# Shaping a nanobody against 6-phosphogluconolactonase

The target was a Bacteroidaceae 6-phosphogluconolactonase, an enzyme of the pentose phosphate pathway. The site was a mostly helical surface mixing aliphatic and polar side chains, and the binder was a 125-residue nanobody.

Target sequence: MRLEVFPSSIEASRELILRLVEIIKEEPGKVFNIAVSGGNTPALMFDLWANEYMDITPWNRMHIYWVDERCVPPADSDSNYGMMRNLLLGLAPIPYENVFRIRGEAKPLKEAVRYSELVKKQVPFKQGWPEFDIILLGAGDDGHTSSIFPGQEDLLTSNDIYVLSTHPRNGQKRIAMTGYPILNARHVIFLITGKSKADVVEEICNSGDTGPAAYIAHHAQNVELFMDKGAALYIDDLNKKDLN

Starting nanobody: QVQLVESGGGLVQAGGSLRLSCAASGFNFRNYEMAWFRRAPGKEREFVAAISSIDGTTYYADSVKGRFTISRDHAKNTVSLQMNSLRPEDTAVYYCAAVGFDLDDPDDEEQYPYWGQGTRVTVSA

Modelled complex:
């Protein structure tokens, strides 16, 4: 697991965009299957991407999928697709046919099956699971990732690619990528910012028992953590790249 | 690509009025959360006012509440700060700031990635 700590969420977001572009450009001509997450942290990154990095991004080689989606229409403020469309994809010269949204407005169980089958057809398999090139993750204060919450760890070992999950506190239905596809990805990259994340980042960096985000970080093959100083507040100095 | 250009600064007598403007370019035409900050000589930059991208809700620092009004003109792609009843303590460089979505804490300058160069306001006794 590689740790990258930056002075601010803005710098962490800029450096992550540059890292993604670097990964894609290292393999000329390859089409990248990329699964993304939503929330306020990626919103800043998408906004910066659209305004500062549009021209250096190889959009025609990017096939966009989602790690998870709220079961709401794309116009809803909670939609992960809707947010990314409004901030980035609606502005980018990415072919419409390269964007494969989870249909949050569809019936949740039917959509989980439909999206799983779409991924099976379009994403190459390795060792019995789809192999995404890049998976972008966040982490919740409670340790969740991919809308897989503490107490729902059986979803990390599900035989399905996507499942229905339920937010434990408000009951919101979500469609979530399960553990094995995430562990199978070539690059698993977390973007985690803000002081409210300091406890979950400490859990991720420690080797003990943990929630879903820490499980993924400990078991995925090629993990990078992009953080600001607020999120990295409790990390041992030996784990930091930039010591002050 | 994103550019914010402030204008309307100058010298004004105490009790007078001044209108600052910020021209935004390089964004699409959606509403942004826009804010004004200021830096007085020898002091740190401080929040002045903000206007929400979603519903146009306005926020003001206590020191300017009731005297300053932030507004947006979508047709001109500008945000303005109307400053009335000016005081010598309002003397500062005023900066326009923006971000493409609404912030939980619009007064937190560290959350704004886009900034103008500033316009100087001097309020004489």
């Amino acid at each position: 697991m590689r740790l990258e700590v930056f002075p601010s969420s803005i710098e962490a977001s800029r450096e992550l965009i540059l890292r993604l572009v670097e990964i894609i450009k290292e393999e000329p001509g390859k089409v990248f299957n990329i699964a993304v997450s939503g929330g306020n942290t990626p919103a800043l990154m998408f906004d910066l991407w659209a305004n500062e990095y549009m021209d250096i991004t190889p959009w025609n080689r990017m096939h966009i999928y989602w790690v998870d989606e709220r079961c709401v229409p794309p116009a809803d403020s909670d939609s992960n697709y809707g947010m990314m469309r409004n901030l980035l994809l609606g502005l980018a010269p990415i072919p419409y046919e390269n964007v494969f949204r989870i249909r949050g407005e569809a019936k949740p169980l039917k959509e989980a099956v439909r999206y799983s089958e779409l991924v099976k057809k379009q994403v190459p398999f390795k060792q019995g699971w789809p192999e995404f090139d890049i998976i972008l993750l966040g982490a919740g204060d409670d340790g969740h990732t991919s809308s897989i919450f503490p107490g729902q760890e059986d979803l990390l070992t599900s035989n399905d690619i996507y499942v229905l999950s339920t937010h434990p506190r408000n009951g919101q239905k979500r469609i979530a990528m399960t553990g094995y596809p995430i562990l199978n990805a070539r690059h698993v990259i977390f973007l985690i910012t803000g002081k409210s994340k300091a406890d979950v980042v400490e859990e991720i960096c420690n080797s003990g028992d943990t929630g879903p985000a820490a499980y993924i970080a400990h078991h995925a093959q090629n993990v990078e953590l992009f953080m600001d100083k607020g999120a990295a507040l409790y990390i041992d100095d030996l784990n930091k790249k930039d010591l002050n | 690509q994103v550019q914010l250009v402030e204008s309307g600064g100058g010298l004004v007598q105490a009790g007078g009025s001044l209108r600052l403007s910020c021209a935004a370019s390089g964004f699409n035409f959606r509403n942004y959360e826009m804010a004004w900050f200021r830096r007085a000589p020898g002091k740190e930059r401080e929040f002045v006012a903000a206007i929400s991208s979603i519903d146009g809700t306005t926020y003001y620092a206590d020191s300017v509440k009731g005297r300053f009004t932030i507004s947006r003109d979508h047709a001109k792609n500008t945000v303005s700060l109307q400053m009335n009843s000016l005081r010598p303590e309002d003397t500062a460089v005023y900066y326009c700031a923006a971000v493409g979505f609404d912030l939980d804490d619009p007064d937190d300058e560290e959350q704004y990635p886009y900034w103008g160069q500033g316009t100087r306001v001097t309020v004489s006794a």

On the target, the site took in S8, S9, I10 and R14, a helical stretch from N40 to M54, and L87 and L91. Numbering is sequential along each chain and follows no antibody scheme. All structures and binding outcomes here were computed rather than measured.

At the start, the nanobody's CDR1 laid N28 against target L91 and paired R30 with target D47. In CDR3, F101 rested on target A43 and L44, P113 on target I10, L44 and L48, and Y114 hydrogen-bonded to target D47 and N51. Each candidate was built from the best design so far, the incumbent, and compared with it.

## 1. R30->S

The first candidate carried R30->S, shortening the CDR1 arginine that formed a salt bridge with target D47. In this model, the mutation appeared to leave the binder worse at binding the target. No reliable pose emerged, though losing the charge pair was a plausible cost for this version of the loop. The starting design remained the incumbent.

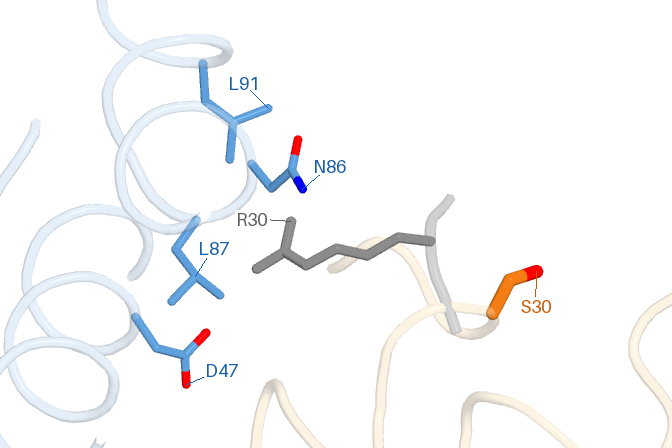
Binder R30->S near target D47, L87 and L91, with the old side chain gray, the new one orange and target residues blue. Each close-up shows one of several predicted models, with close polar atoms joined by dashes; a bond that most other predictions lack is treated as absent in the text.

## 2. F29->H

F29->H replaced a CDR1 phenylalanine that had no consistent contact with the target. The variant's predicted affinity was much higher than the incumbent's, and it took over.

H29 lightly touched target D47, L87 and L91, and other contacts shifted. The backbone of binder N28 gained a hydrogen bond to target N51 as that residue left target L91, binder Y114 traded a hydrogen bond to target D47 for bonding and packing with target E52, and the R30 salt bridge disappeared. The smaller, polar ring may have let the loops seat better, in an arrangement that no longer needed the bridge.

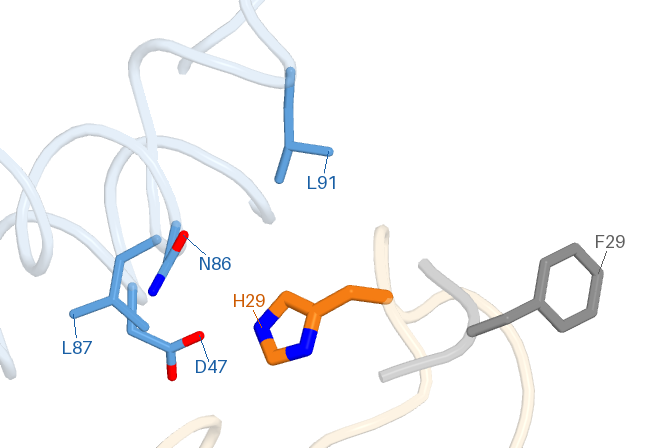
Binder F29->H beside target D47, N86, L87 and L91.

## 3. F27->H and E110->D

F27->H changed a CDR1 residue grazing target N51, and E110->D a CDR3 residue grazing target S9 and I10. Against the incumbent, the pair was predicted to leave binding about unchanged, and neither was kept. Both new residues made the same faint contacts, suggesting tolerant positions for these conservative swaps. Binder Y114 moved from target E52 back to D47 and L48, with no evident net benefit.

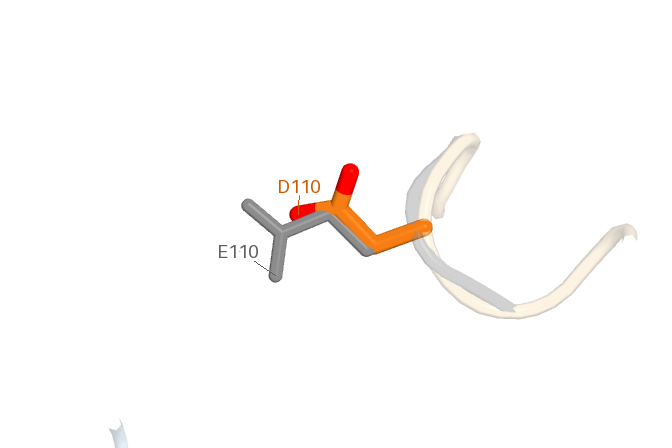
Binder E110->D, with no target residue near enough to draw.

## 4. G26->S, F101->M and Y112->I

This candidate combined G26->S in CDR1 with F101->M and Y112->I in CDR3. G26 had brushed target N51 and Y112 target I10, while F101 lay against target A43, L44 and D47. So mutated, the binder was expected to bind far less strongly, and the incumbent stayed. The variant could not be placed with confidence. Losing a flexible glycine or either aromatic ring could have been responsible.

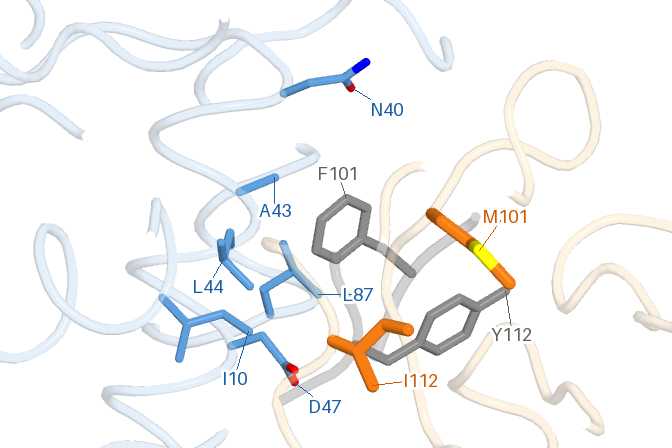
Binder F101->M and Y112->I laid onto the incumbent's pose, near target I10, A43, L44 and D47.

## 5. Y112->S

Y112->S alone altered the CDR3 tyrosine that skimmed target I10. With it, the modelled binder appeared to bind much less tightly, and the mutation was dropped. There was no dependable pose, and so faint a contact did not explain the loss. Perhaps a large aromatic side chain here supported the shape of CDR3, directly beside binder P113 and Y114.

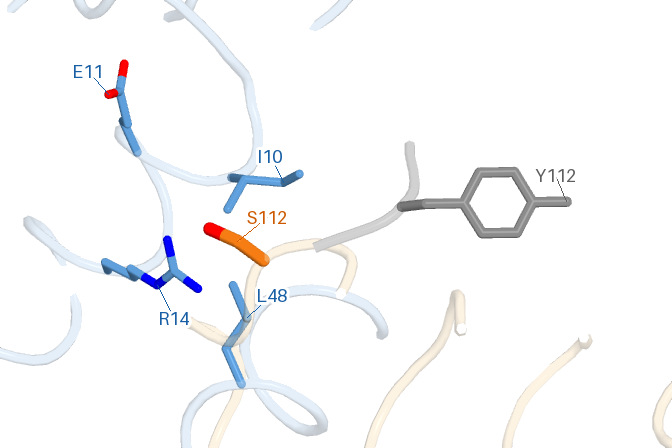
Binder Y112->S superposed on the incumbent's pose, with target I10, E11, R14 and L48.

## 6. N28->D

N28->D put an acid in place of the CDR1 asparagine that hydrogen-bonded to the backbone of target A50 and, through its own backbone, to target N51. In the model, this left the binder worse at binding, so it was set aside. D28 lost both bonds and leaned on target L91 instead. Aspartate has nearly asparagine's shape, but its side chain cannot donate a hydrogen bond to a backbone carbonyl, which probably mattered here.

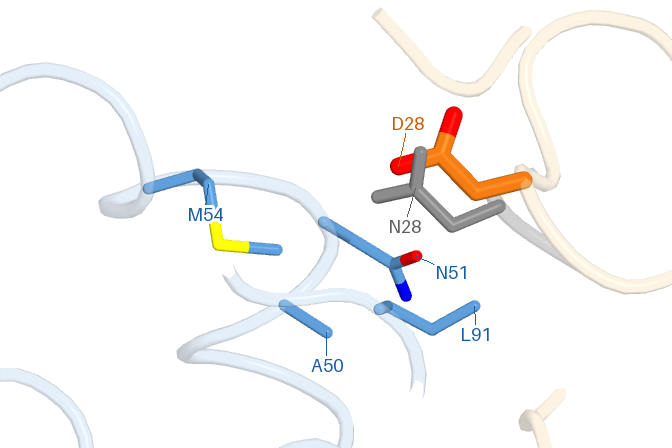
Binder N28->D among target A50, N51, M54 and L91.

## 7. N28->T and H29->V

N28->T and H29->V changed adjacent CDR1 residues, the first bonded to target A50 and N51, the second just reaching target D47, L87 and L91. The variant's computed affinity was far lower than that of the incumbent, which stayed. No trustworthy pose was available to inspect. Valine lacked histidine's polar ring, one possible cause, but this candidate could not separate the two mutations.

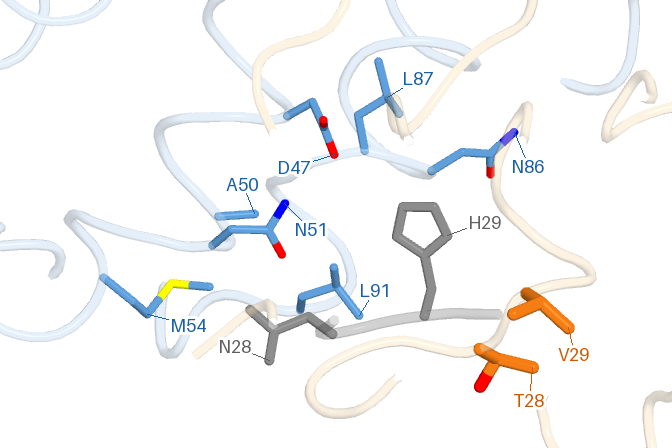
Binder N28->T and H29->V laid onto the incumbent's pose, near target D47, A50, N51 and L91.

## 8. F101->I and Q111->M

Both F101->I and Q111->M lay in CDR3, where F101 covered target A43, L44 and D47, and Q111 grazed target S9, I10 and L44. Against the incumbent, the pair was predicted to make a better binder, and both were carried forward.

I101 kept the phenylalanine's partners and added target L87. M111 made the same light contacts as the glutamine, while binder P113 came off target L44. A branched aliphatic side chain may have fitted this alanine and leucine patch better, and methionine may have suited its greasy edge, but neither was tested alone.

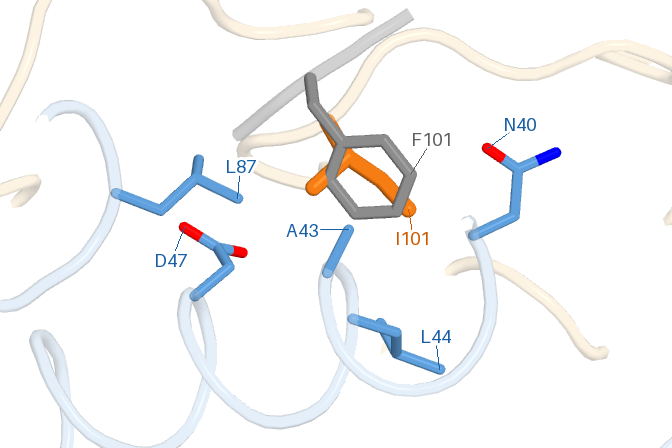
Binder F101->I with target N40, A43, L44, D47 and L87.

## 9. F27->D, D104->N and Y114->V

F27->D in CDR1 came with D104->N and Y114->V in CDR3. F27 had only brushed target N51, and D104 target N40, whereas Y114 both packed against and hydrogen-bonded to target N51 and E52. With these changes the binder was expected to bind far less strongly, and none was retained. The pose was uncertain. Valine could supply neither tyrosine's reach nor its hydroxyl, making it a natural suspect, though the other mutations may have contributed.

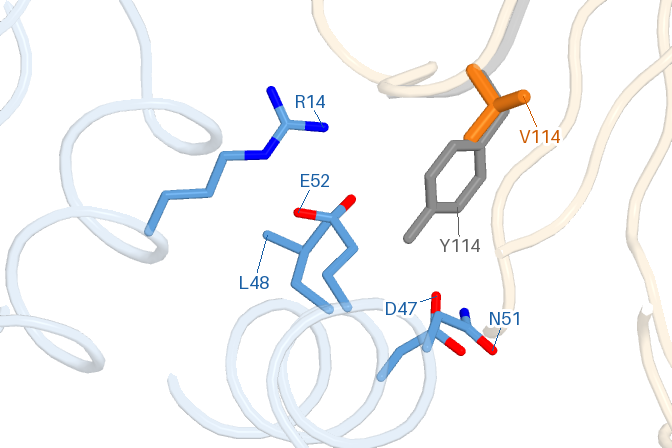
Binder Y114->V superposed on the incumbent's pose, near target D47, L48, N51 and E52.

## 10. N28->T, E33->Q and E110->D

N28->T and E110->D returned, joined by E33->Q in CDR1. N28 had bonded to target A50 and N51, E110 had skimmed target I10, and E33 had no stable contact. With all three, the modelled binder appeared to bind more tightly, and it became the incumbent.

T28 kept the backbone hydrogen bond to target N51 and also bonded to it through its side chain. D110 lightly touched target S8, S9 and I10, and Q33 stayed out of contact. The threonine hydroxyl may have helped, as may shedding a negative charge when facing a site with acidic residues. The result also cast more suspicion on H29->V in candidate 7.

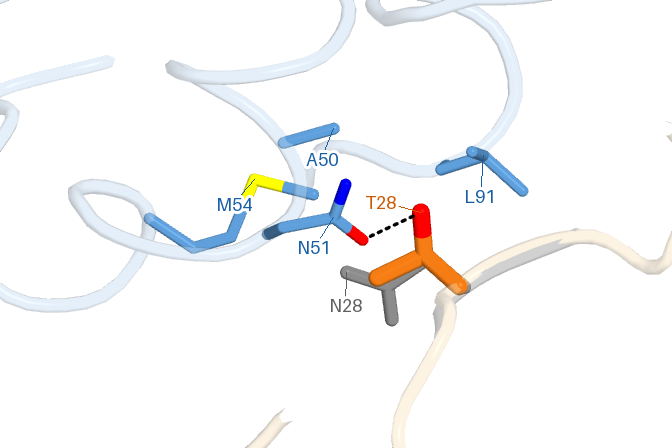
Binder N28->T beside target A50, N51, M54 and L91.

## 11. G26->A, H29->Y and Y112->E

Next came G26->A, H29->Y and Y112->E. By now H29 hydrogen-bonded to target D47 and rested on target L91, while G26 and Y112 still grazed target N51 and I10, respectively. In this model, the trio appeared to leave the binder much worse at binding, and it was discarded. No convincing pose was found. Tyrosine may have been too large for the histidine's place, and position 112 had again lost its ring, but the blame could not be divided.

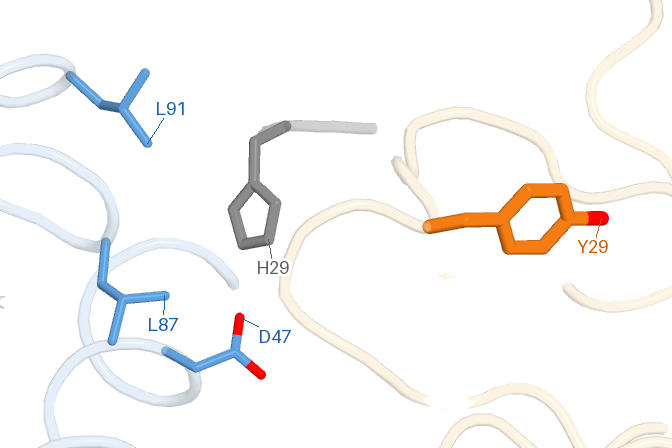
Binder H29->Y laid onto the incumbent's pose, with target D47, L87 and L91.

## 12. V99->H and M111->Q

In CDR3, V99->H replaced a valine lightly touching target L44 and D47, and M111->Q restored glutamine where methionine brushed target S9, I10 and L44. Predicted affinity fell far below the incumbent's, so neither was kept.

H99 packed against target L44, and Q111 just reached target I10. Binder I101 lost target L44, and binder D104 lost a hydrogen bond to target N40. New contacts from binder Y32 to target D47 and binder T28 to target N51 evidently did not compensate. The histidine may have crowded I101 off its patch, although the reversion could also have cost something.

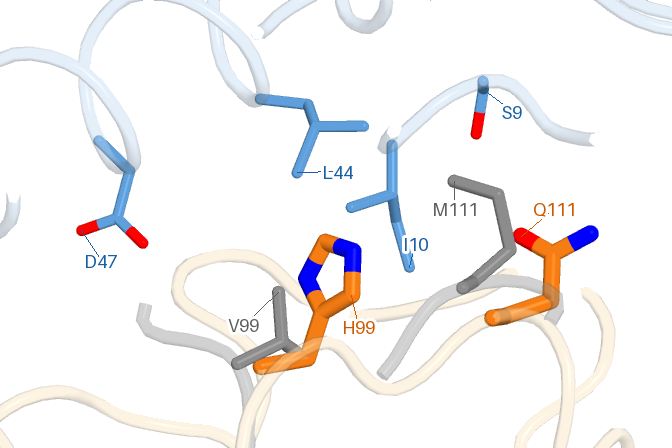
Binder V99->H and M111->Q near target S9, I10, L44 and D47.

## 13. S53->K

S53->K lengthened a CDR2 serine that had no lasting target contact. Against the incumbent, it was predicted to leave binding essentially unchanged, and it was not adopted. K53 just reached target L87, and binder H29 gained packing against that leucine and a hydrogen bond to its backbone. The contacts did not explain why these additions brought no gain.

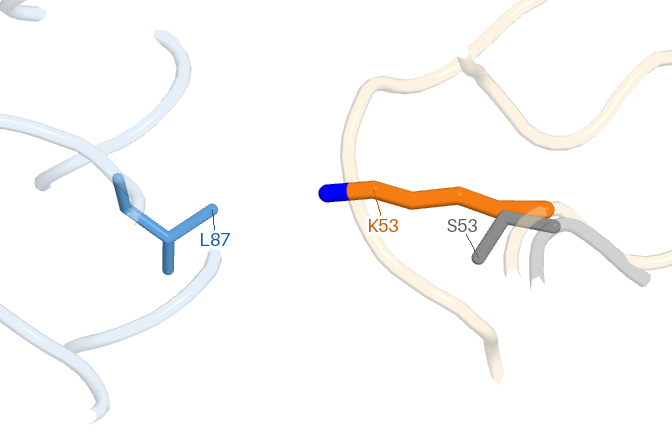
Binder S53->K next to target L87.

## 14. F27->S and G100->N

F27->S removed the CDR1 ring grazing target N51, and G100->N added a side chain to the CDR3 glycine whose backbone hydrogen-bonded to target D47. Mutated this way, the binder was expected to bind much less strongly, and the incumbent stood. The complex had no well-defined pose. Asparagine may have obstructed the backbone's close approach, or serine may have left CDR1 poorly supported.

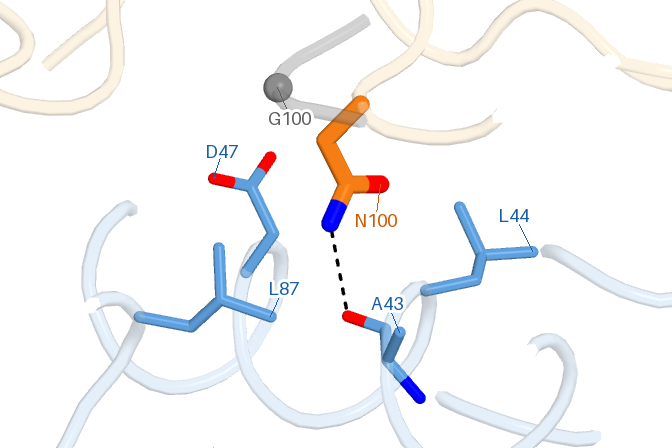
Binder G100->N near target A43, L44, D47 and L87.

## 15. Y112->W

Y112->W enlarged the CDR3 ring that skimmed target I10. With it, the modelled binder appeared to bind about as tightly, so the incumbent remained. W112 made the same slight contact. Set beside the serine result, this suggested that aromatic bulk mattered more here than the tyrosine hydroxyl.

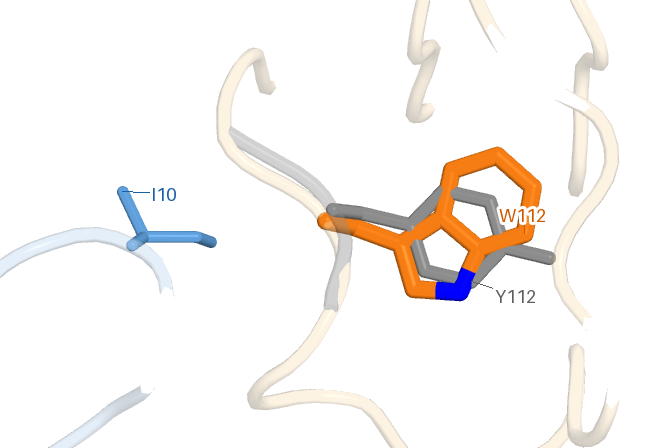
Binder Y112->W beside target I10.

## 16. S53->K, I54->G and Y112->W

This candidate joined S53->K and Y112->W with I54->G in CDR2. Neither S53 nor I54 had a persistent target contact, and Y112 grazed target I10. In this model, the combination appeared to leave the binder better at binding, and all three were kept.

K53 brushed target L87, W112 brushed target I10, and G54 made no stable contact, which left the gain unexplained. Since the other two mutations were neutral alone, glycine may have relaxed CDR2 or acted together with them, but it was never isolated.

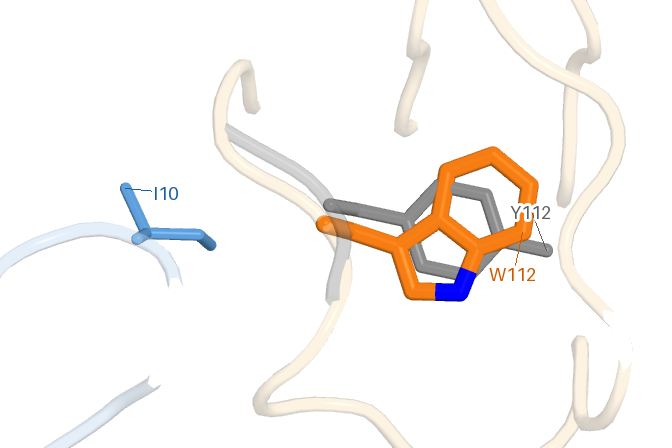
Binder Y112->W in the triple mutant, with target I10.

## What the target wants from a binder

Candidate 16 was the best design, with a confidently modelled interface and far better predicted binding than the start. It carried N28->T, F29->H, E33->Q, S53->K, I54->G, F101->I, E110->D, Q111->M and Y112->W.

Final nanobody: QVQLVESGGGLVQAGGSLRLSCAASGFTHRNYQMAWFRRAPGKEREFVAAISKGDGTTYYADSVKGRFTISRDHAKNTVSLQMNSLRPEDTAVYYCAAVGIDLDDPDDEDMWPYWGQGTRVTVSA

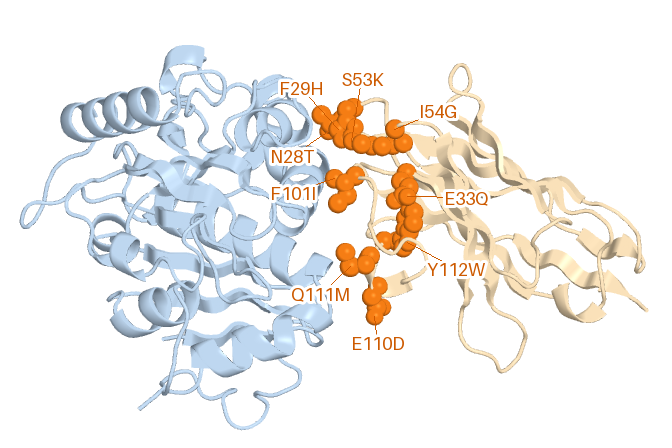
The final complex, with the target pale blue, the binder pale orange and side chains that differ from the start as orange spheres.

In CDR1, the predictions favored a neutral hydrogen-bond donor at 28, facing target A50 and N51, and histidine at 29, between target D47 and L91. In CDR3, they favored glycine at 100 with its backbone bonded to target D47, and a hydrophobic residue such as isoleucine at 101 on target A43, L44 and L87. Binder Y114 engaged target N51 and E52, and binder D104 bonded to target N40. Binder P113 on target I10 and L48, and framework V2 on target N51, completed the interface but were never varied.

The predictions also favored keeping a large aromatic at binder position 112, despite its slight contact. They disfavored aspartate at 28, serine at 112 and, in the starting design, serine at 30. Replacing binder G26, H29, V99, G100 or Y114, or removing the ring at 27, accompanied large predicted losses, though only in combinations, so each remained a suspected risk.